# Substitutions in a minibinder against an archaeal peptidase C39-like domain-containing protein

Target, the peptidase C39-like domain-containing protein: MKSELKYWNDIDTHYTQENNPQEQILYKEDGKGFLEFCGSTAAVSLLHARGNKVEIICPGAWKPQPEGVLGNFFHDPRNYAEFSRLNKSIDPKEYFNNRMLGFYPYAIKQVFGVESIVEKKSVEDIDKLLSKNIGVMLWLKKPSHFIAVVKYDKEDNTIIYNDPWKKNYYPSGLKGTSGFNRKIKRIELEKNLNHYRILIGV

Starting minibinder: MYYYDPEDYSKEEYLELKKDFYEFMRLAEEAIEEEYEKDGDEEEYEEAMEELRRLRRRSERIFRRWEEYFASQ

Backbone model:
Amino acid sequence: MKSELKYWNDIDTHYTQENNPQEQILYKEDGKGFLEFCGSTAAVSLLHARGNKVEIICPGAWKPQPEGVLGNFFHDPRNYAEFSRLNKSIDPKEYFNNRMLGFYPYAIKQVFGVESIVEKKSVEDIDKLLSKNIGVMLWLKKPSHFIAVVKYDKEDNTIIYNDPWKKNYYPSGLKGTSGFNRKIKRIELEKNLNHYRILIGV
Amino acid sequence: MYYYDPEDYSKEEYLELKKDFYEFMRLAEEAIEEEYEKDGDEEEYEEAMEELRRLRRRSERIFRRWEEYFASQ
């Protein structure tokens, strides 16, 4: 049984956070708003790689840049106000207890209609998750950054991931690399992970 | 939905939205503090608080623009 997403090796499923037009980004700090889109871009890459139809279902959204739509969702205080209003009668920690990461399942559901969860884990059972076609977003510590895990090569103990950022955060230094299907030994990755992950398609 | 035009809102709707936004901020901070009390992970705590600070700063720029609009009515 292969530990990989359905379309893990299809470059057309890969998105980079730098592809959004500057005028589409609602709010920027120092003109660099796209630098905050790694989480939204990783999520869209995983939706495509697992074979979801990436269809924007929220009203009024500008459709050609789905990773930008989700990124702008995170920047809009109205969405946080609505989240708070909907959860007044429910223990807020049930939705938010994982350091803002609980908002990701809400956002992905609202924009794309796809279920996801946050777990206080990192690489545990990643081979089993991938064999079930479950998208795995991992959160790097340094720099603070999200990546889209698409395959685990058990024989080589290597994680294959799609990186929303074109720049290589690891010292491989591959010239011209797009961030598609980067490889890292599992043990090296584990040294740089926060203990939270987002599972898409659950 | 991704565009903020104060002309689309009454002042009362704006005040309720602002109230609900700050309630989100309060609950988020509380959750972050509670997770820190459980695990003592300073890096995750500081990262989460920095995210809240950025969200607050961005949102308050939007709120100032709306308040200028309502003051001009």

The structures and binding effects below, however plausible, were all computed and never measured.

## The first helix and its surroundings

Step 1. With p.Phe21Tyr + p.Glu34Asp + p.Tyr45Ala, the binder's predicted engagement with the target was greatly impaired. The variant could not be placed reliably, so its new contacts were unknown. Binder Phe21 had rested against target Pro77 and Tyr80, Glu34 had formed a salt bridge with target Lys93, and Tyr45 had only grazed target Arg99. A hydroxyl added at a nonpolar contact might have been costly, but the effects could not be separated. The starting design remained the running best.

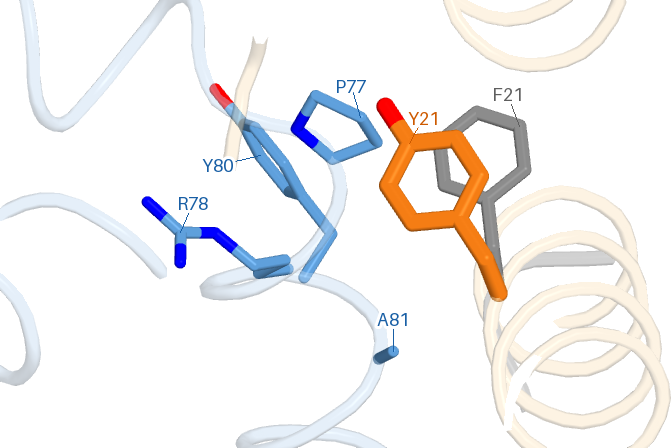
Close-up of p.Phe21Tyr laid onto the earlier design's pose, with the old side chain in gray, the new one in orange, and target Pro77, Arg78, Tyr80 and Ala81 in blue. Dashes in these pictures mark polar contacts in a single prediction; the discussion ignores those that don't recur across predictions.

Step 2. p.Leu27Asn on the binder: predicted binding went up vs. the running best. Leucine and asparagine both lay against target Pro92, so the contacts did not explain the gain. A polar amide may simply have suited this spot better than a hydrophobic side chain. Asn27 was carried forward.

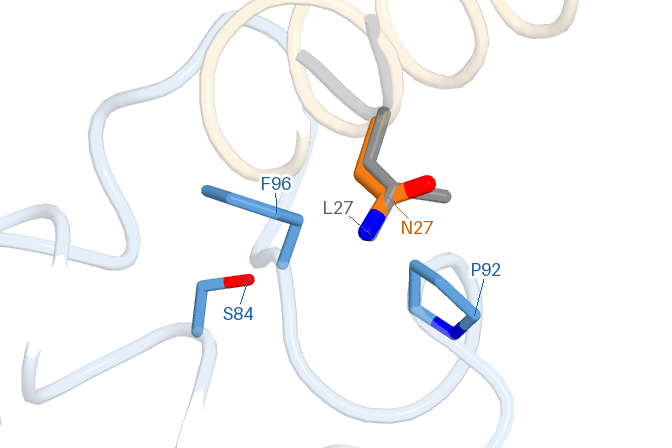
Close-up of p.Leu27Asn with target Ser84, Pro92 and Phe96.

Step 3. p.Leu17Ile + p.Asn27Leu + p.Asp39Ser + p.Glu67Asp vs. the running best: much weaker in the prediction. The binder settled into a different position. Its Ile17 kept target Arg78 but lost Ala81, the restored Leu27 no longer reached target Pro92, and Ser39 gave up the salt bridge to target Arg99. Position 67 stayed off the target. Binder Asp20 also lost its salt bridge to target Lys88. Undoing step 2 and losing charge pairs were plausible causes, and the set was dropped.

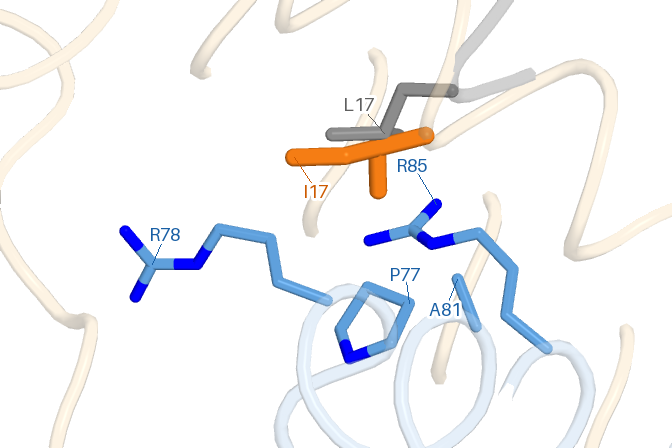
Close-up of p.Leu17Ile with target Pro77, Arg78, Ala81 and Arg85.

Step 4. What p.Asp20Gly + p.Glu47Asp + p.Glu51Gln did, basically, was reduce predicted binding. Binder Asp20 had touched target Ala81, paired with Lys88 and made a backbone hydrogen bond to Ser84, whereas glycine only skimmed the surface. Binder Asp47 still reached target Trp139 and Ser144 and added a hydrogen bond to Asn194, while position 51 remained marginal. Binder Phe21 lost contact with target Tyr80. Glycine tends to destabilize helices, which may have contributed. The running best was unchanged.

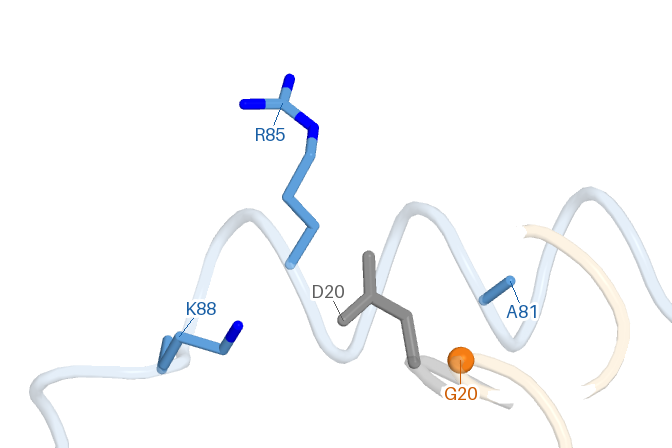
Close-up of p.Asp20Gly with target Ala81, Arg85 and Lys88.

## Around target Arg99 and Trp139

Step 5. Once the binder took on p.Met1Gln + p.Met25Val + p.Glu44Leu, its modelled engagement was enhanced. Binder positions 1 and 25 had no lasting target contact before or after. Position 44, in the second helix, traded a hydrogen bond to target His195 for contact with Trp139. Elsewhere, binder Glu51 gained a salt bridge to target Arg99, Leu55 met target Met100, and Arg58 met target Tyr27. Leucine against an aromatic ring was the likeliest source of the gain, although it was not tested alone. All three substitutions were kept.

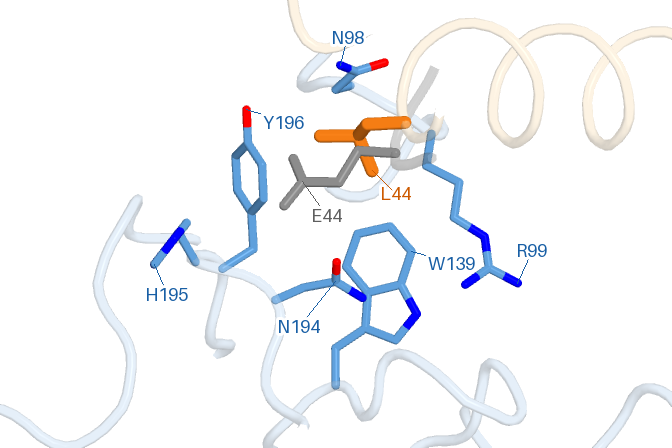
Close-up of p.Glu44Leu with target Asn98, Arg99, Trp139, Asn194, His195 and Tyr196.

Step 6. p.Ala28Asp on the binder: computed binding went down vs. the running best. The alanine methyl had sat against target Phe96. Aspartate replaced that contact with a hydrogen bond to the backbone of target Arg99, and binder Ala48 lost its contact with the same arginine. The new bond probably could not repay the cost of putting a larger, charged group into a close nonpolar site. Ala28 stayed.

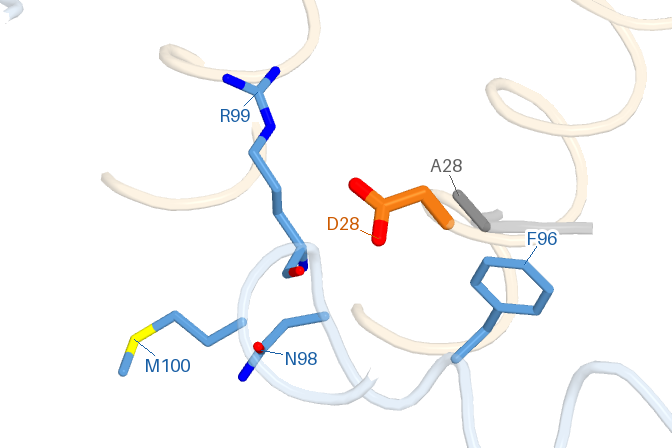
Close-up of p.Ala28Asp with target Phe96, Asn98, Arg99 and Met100.

## The rim and the N-terminal loop

Step 7. p.Tyr4Ser + p.Asp20Arg + p.Asp39Asn + p.Arg61Pro vs. the running best: predicted to be far weaker. Binder Ser4 hydrogen-bonded to target Arg78 where the tyrosine had leaned on it. Arg20 kept the aspartate's contacts and also met target Arg85, bringing like charges together. Asn39 lost a faint contact with target Lys120, and Pro61 lost both packing and a hydrogen bond to target Tyr27. Proline could also have distorted the second helix. With several possible liabilities, none could be singled out, and the variant was discarded.

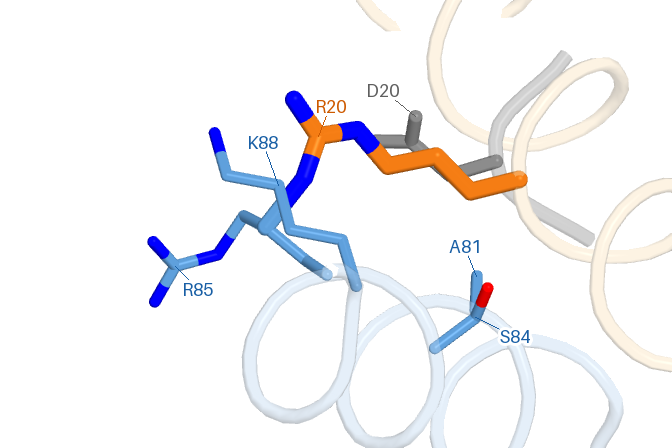
Close-up of p.Asp20Arg with target Ala81, Ser84, Arg85 and Lys88.

Step 8. p.Glu37Leu essentially left predicted binding as it was. Neither side chain engaged the target, which probably explained the indifference. In the binder's distant N-terminal loop, Tyr3 took over packing against target Arg78 from Tyr4. The substitution was not retained.

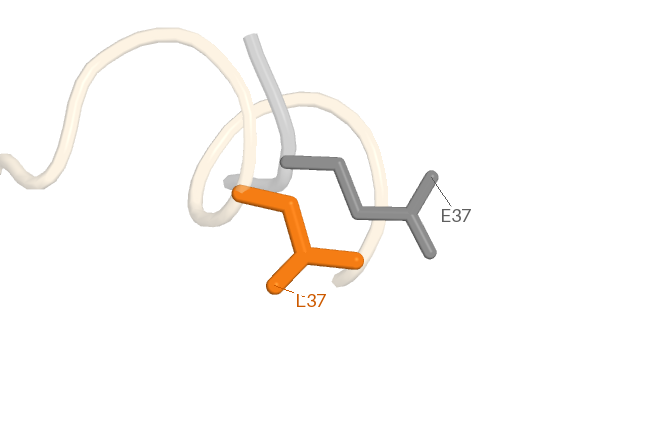
Close-up of p.Glu37Leu, with no target residue near enough to be drawn.

Step 9. When the binder took on p.Tyr4Met + p.Leu17Ile + p.Glu23Asp + p.Arg61Lys, its expected engagement was enhanced. Binder Met4 spread across target Asp76, Pro77 and Arg78, where tyrosine had contacted only Arg78. Ile17 again kept Arg78 and lost Ala81, Asp23 remained peripheral near target Ser84, and Lys61 let go of target Tyr27. Target Arg99 gained contact with binder Glu35 and a salt bridge with Asp39, while losing the one with Glu51.

The flexible methionine may have fitted the target surface better, but the credit belonged to the set, which became the running best. The result also suggested that Ile17 alone had not caused the loss in step 3, nor the missing Tyr27 contact the loss in step 7.

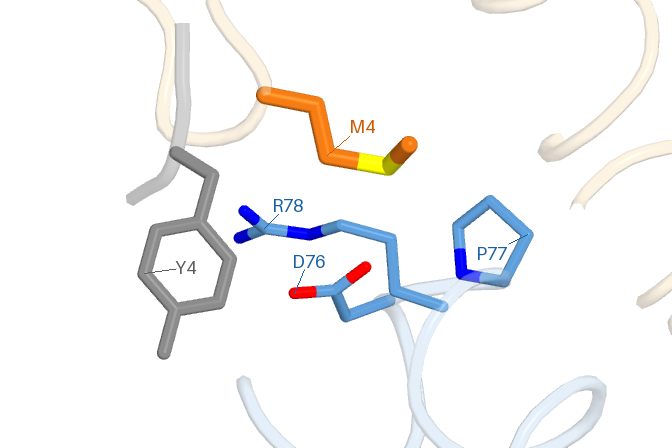
Close-up of p.Tyr4Met with target Asp76, Pro77 and Arg78.

## The aromatic patch and its neighbours

Step 10. p.Asp20Ile + p.Phe24Met + p.Glu51Leu + p.Lys61Glu on the binder: predicted binding fell sharply vs. the running best. No dependable arrangement of the complex emerged. Binder Phe24 had nestled among target Tyr80, Phe83, Phe96 and Phe103, and Asp20 had contacted target Ala81 and Ser84. Glu51 and Lys61 had made little or no contact. Removing the ring from that aromatic cluster was the leading suspect, though not an isolated one. Nothing was carried forward.

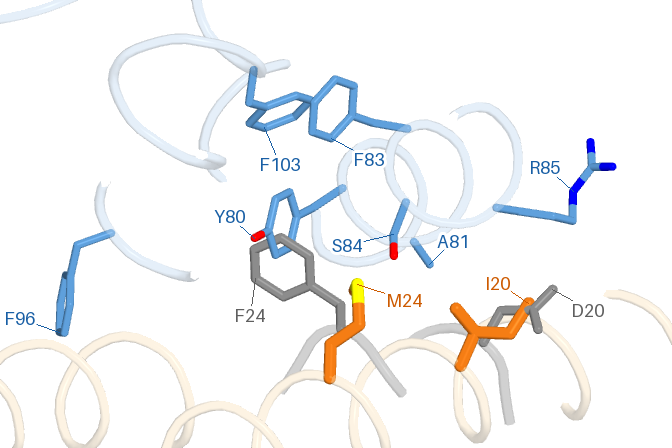
Close-up of p.Phe24Met and p.Asp20Ile with target Tyr80, Ala81, Phe83, Ser84, Arg85, Phe96 and Phe103.

Step 11. p.Met4Ala + p.Asp20Tyr + p.Ala48Gln + p.Leu55Lys vs. the running best: computed to be weaker. Binder Ala4 only brushed target Arg78, abandoning methionine's broader coverage. Tyr20 extended its contacts to target Arg85 and Lys88, and Gln48 still touched target Arg99. Lys55 stayed against target Tyr80 and added hydrogen bonds to it and to the Phe74 backbone. Meanwhile, binder Ala28 lost target Phe96 and Leu44 lost target Asn194. The added contacts apparently did not offset the lost packing and a possibly buried charge. The set was rejected.

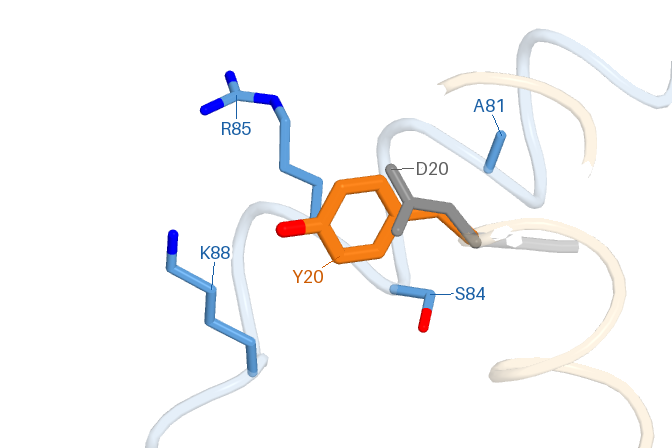
Close-up of p.Asp20Tyr with target Ala81, Ser84, Arg85 and Lys88.

Step 12. p.Phe24Ile, by itself, greatly reduced predicted binding. The binder again had no trustworthy placement. Isoleucine is hydrophobic, but it is shorter than phenylalanine and branched near the backbone, so it presumably could not fill the space among target Tyr80, Phe83, Phe96 and Phe103. Together with step 10, this pointed to a need for the ring's size and flat shape. Phe24 stayed.

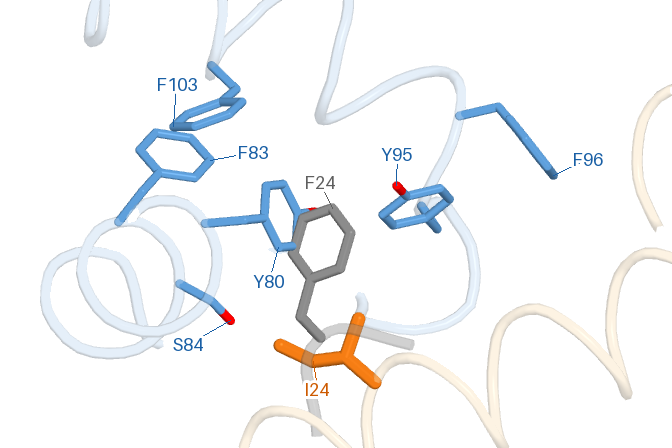
Close-up of p.Phe24Ile with target Tyr80, Phe83, Ser84, Tyr95, Phe96 and Phe103.

Step 13. With p.Asp20Asn + p.Ala31Met + p.Glu34Asp + p.Glu43Gln, the binder's modelled engagement was roughly preserved. Binder Asn20 matched aspartate's contacts with target Ala81 and Ser84. Met31 kept target Phe96 and added Pro92 and Lys93. Asp34 held the salt bridge to Lys93 without glutamate's packing, making it a less likely sole culprit in step 1. Gln43 lost a slight contact with target Lys142, and binder Asp39 lost its bridge to target Arg99. Gains and losses may have cancelled, and the running best stood.

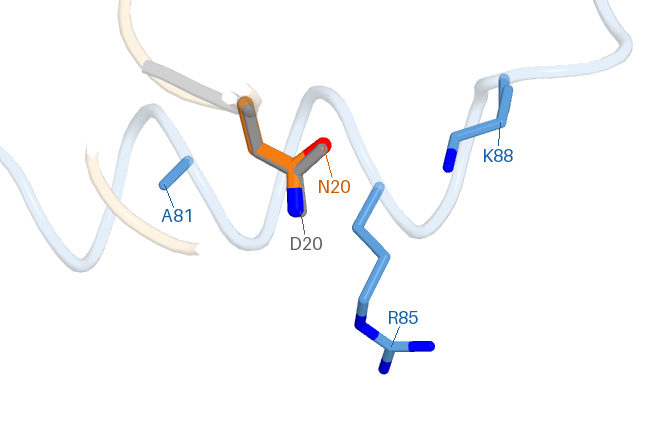
Close-up of p.Asp20Asn with target Ala81, Arg85 and Lys88.

## Around target Leu26 and Asp76

Step 14. p.Tyr3Leu on the binder: predicted binding was about flat vs. the running best. Tyrosine had lain against target Leu26 and Asp76 and made a backbone hydrogen bond to Arg78, while leucine only skirted Leu26 and Arg78. Binder Asp39 also lost its bridge to target Arg99, and Leu44 lost target Tyr196. These losses did not explain the level result, which suggested that the contacts were dispensable. Tyr3 was retained.

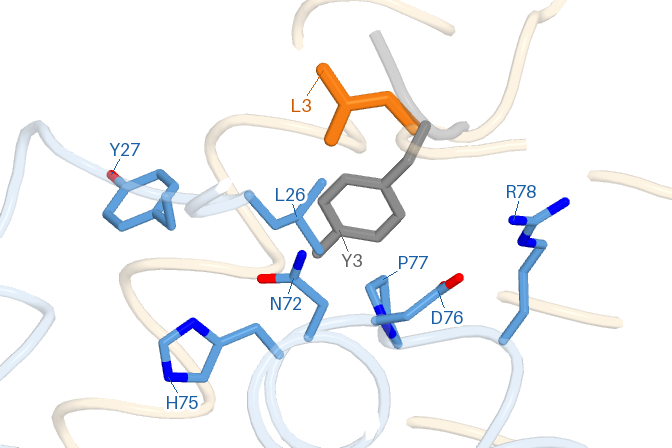
Close-up of p.Tyr3Leu with target Leu26, Tyr27, Asn72, His75, Asp76, Pro77 and Arg78.

Step 15. p.Tyr3His + p.Ile17Tyr + p.Ala28Ile + p.Ile32Lys vs. the running best: far weaker in the model. The complex was too uncertain for new contacts to be read. Besides the contacts of Tyr3, binder Ile17 had touched target Arg78, Ala28 had touched target Phe96, and Ile32 had grazed target Arg99. Crowding at position 28 would have been consistent with step 6, but a bulky Tyr17 or a lysine beside Arg99 could also have hurt. The variant was set aside.

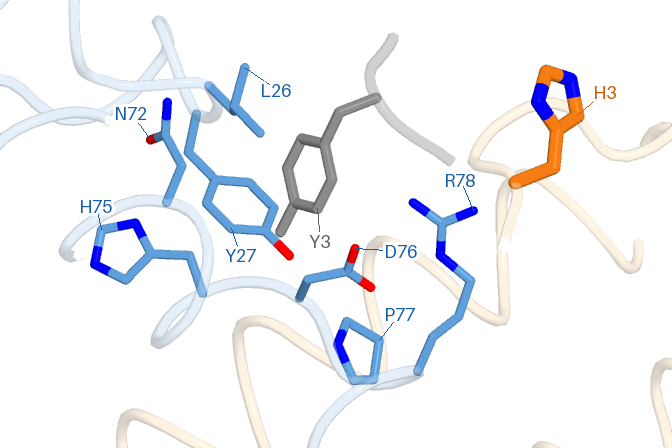
Close-up of p.Tyr3His laid onto the earlier design's pose, with target Leu26, Tyr27, Asn72, His75, Asp76, Pro77 and Arg78.

## What the target wanted from a binder

The best design was that of step 9, with a confidently modelled interface and predicted binding far better than at the start. It carried p.Met1Gln + p.Tyr4Met + p.Leu17Ile + p.Glu23Asp + p.Met25Val + p.Leu27Asn + p.Glu44Leu + p.Arg61Lys.

Its sequence: QYYMDPEDYSKEEYLEIKKDFYDFVRNAEEAIEEEYEKDGDEELYEEAMEELRRLRRRSEKIFRRWEEYFASQ

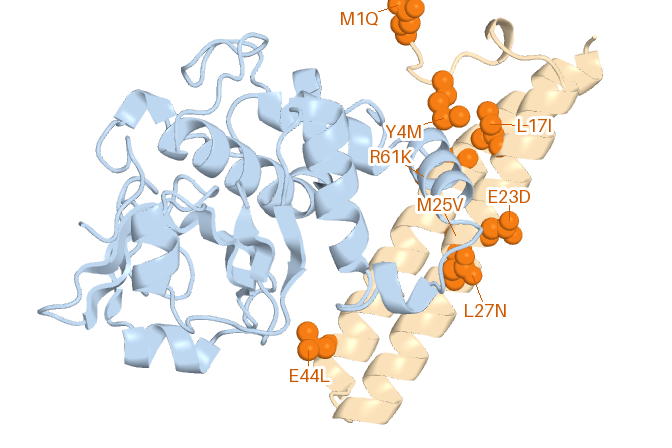
The whole final complex, with the target in pale blue, the binder in pale orange, and side chains that differ from the start as orange spheres.

The predictions most clearly favored three binder residues, each tested alone: phenylalanine at 24 in the target's aromatic cluster, a small nonpolar alanine at 28 against target Phe96, and asparagine at 27 beside target Pro92. In the final model, Asn27 also hydrogen-bonded to target Tyr95.

On evidence from combined substitutions, they favored leucine at binder position 44, against target Arg99, Trp139, Asn194 and Tyr196, and methionine at 4, across target Asp76 to Arg78. Position 20 fared best with a short polar aspartate or asparagine. Binder Phe21, Leu55, Ile62 and Phe63 supplied nonpolar cover for target Pro77 or Tyr80. Acidic binder residues at 34, 35 and 39 paired with target Lys93, Arg99 and Lys120, and binder Arg54 and Arg58 paired with target Glu36, though none of these was tested alone. Binder positions 3 and 37 tolerated leucine.

The predictions argued against an aliphatic side chain at 24 and against charge, and possibly bulk, at 28. More tentatively, they disfavored glycine or large side chains at 20, very small ones at 4, and proline within the second helix. New hydrogen bonds did not reliably make up for lost nonpolar packing.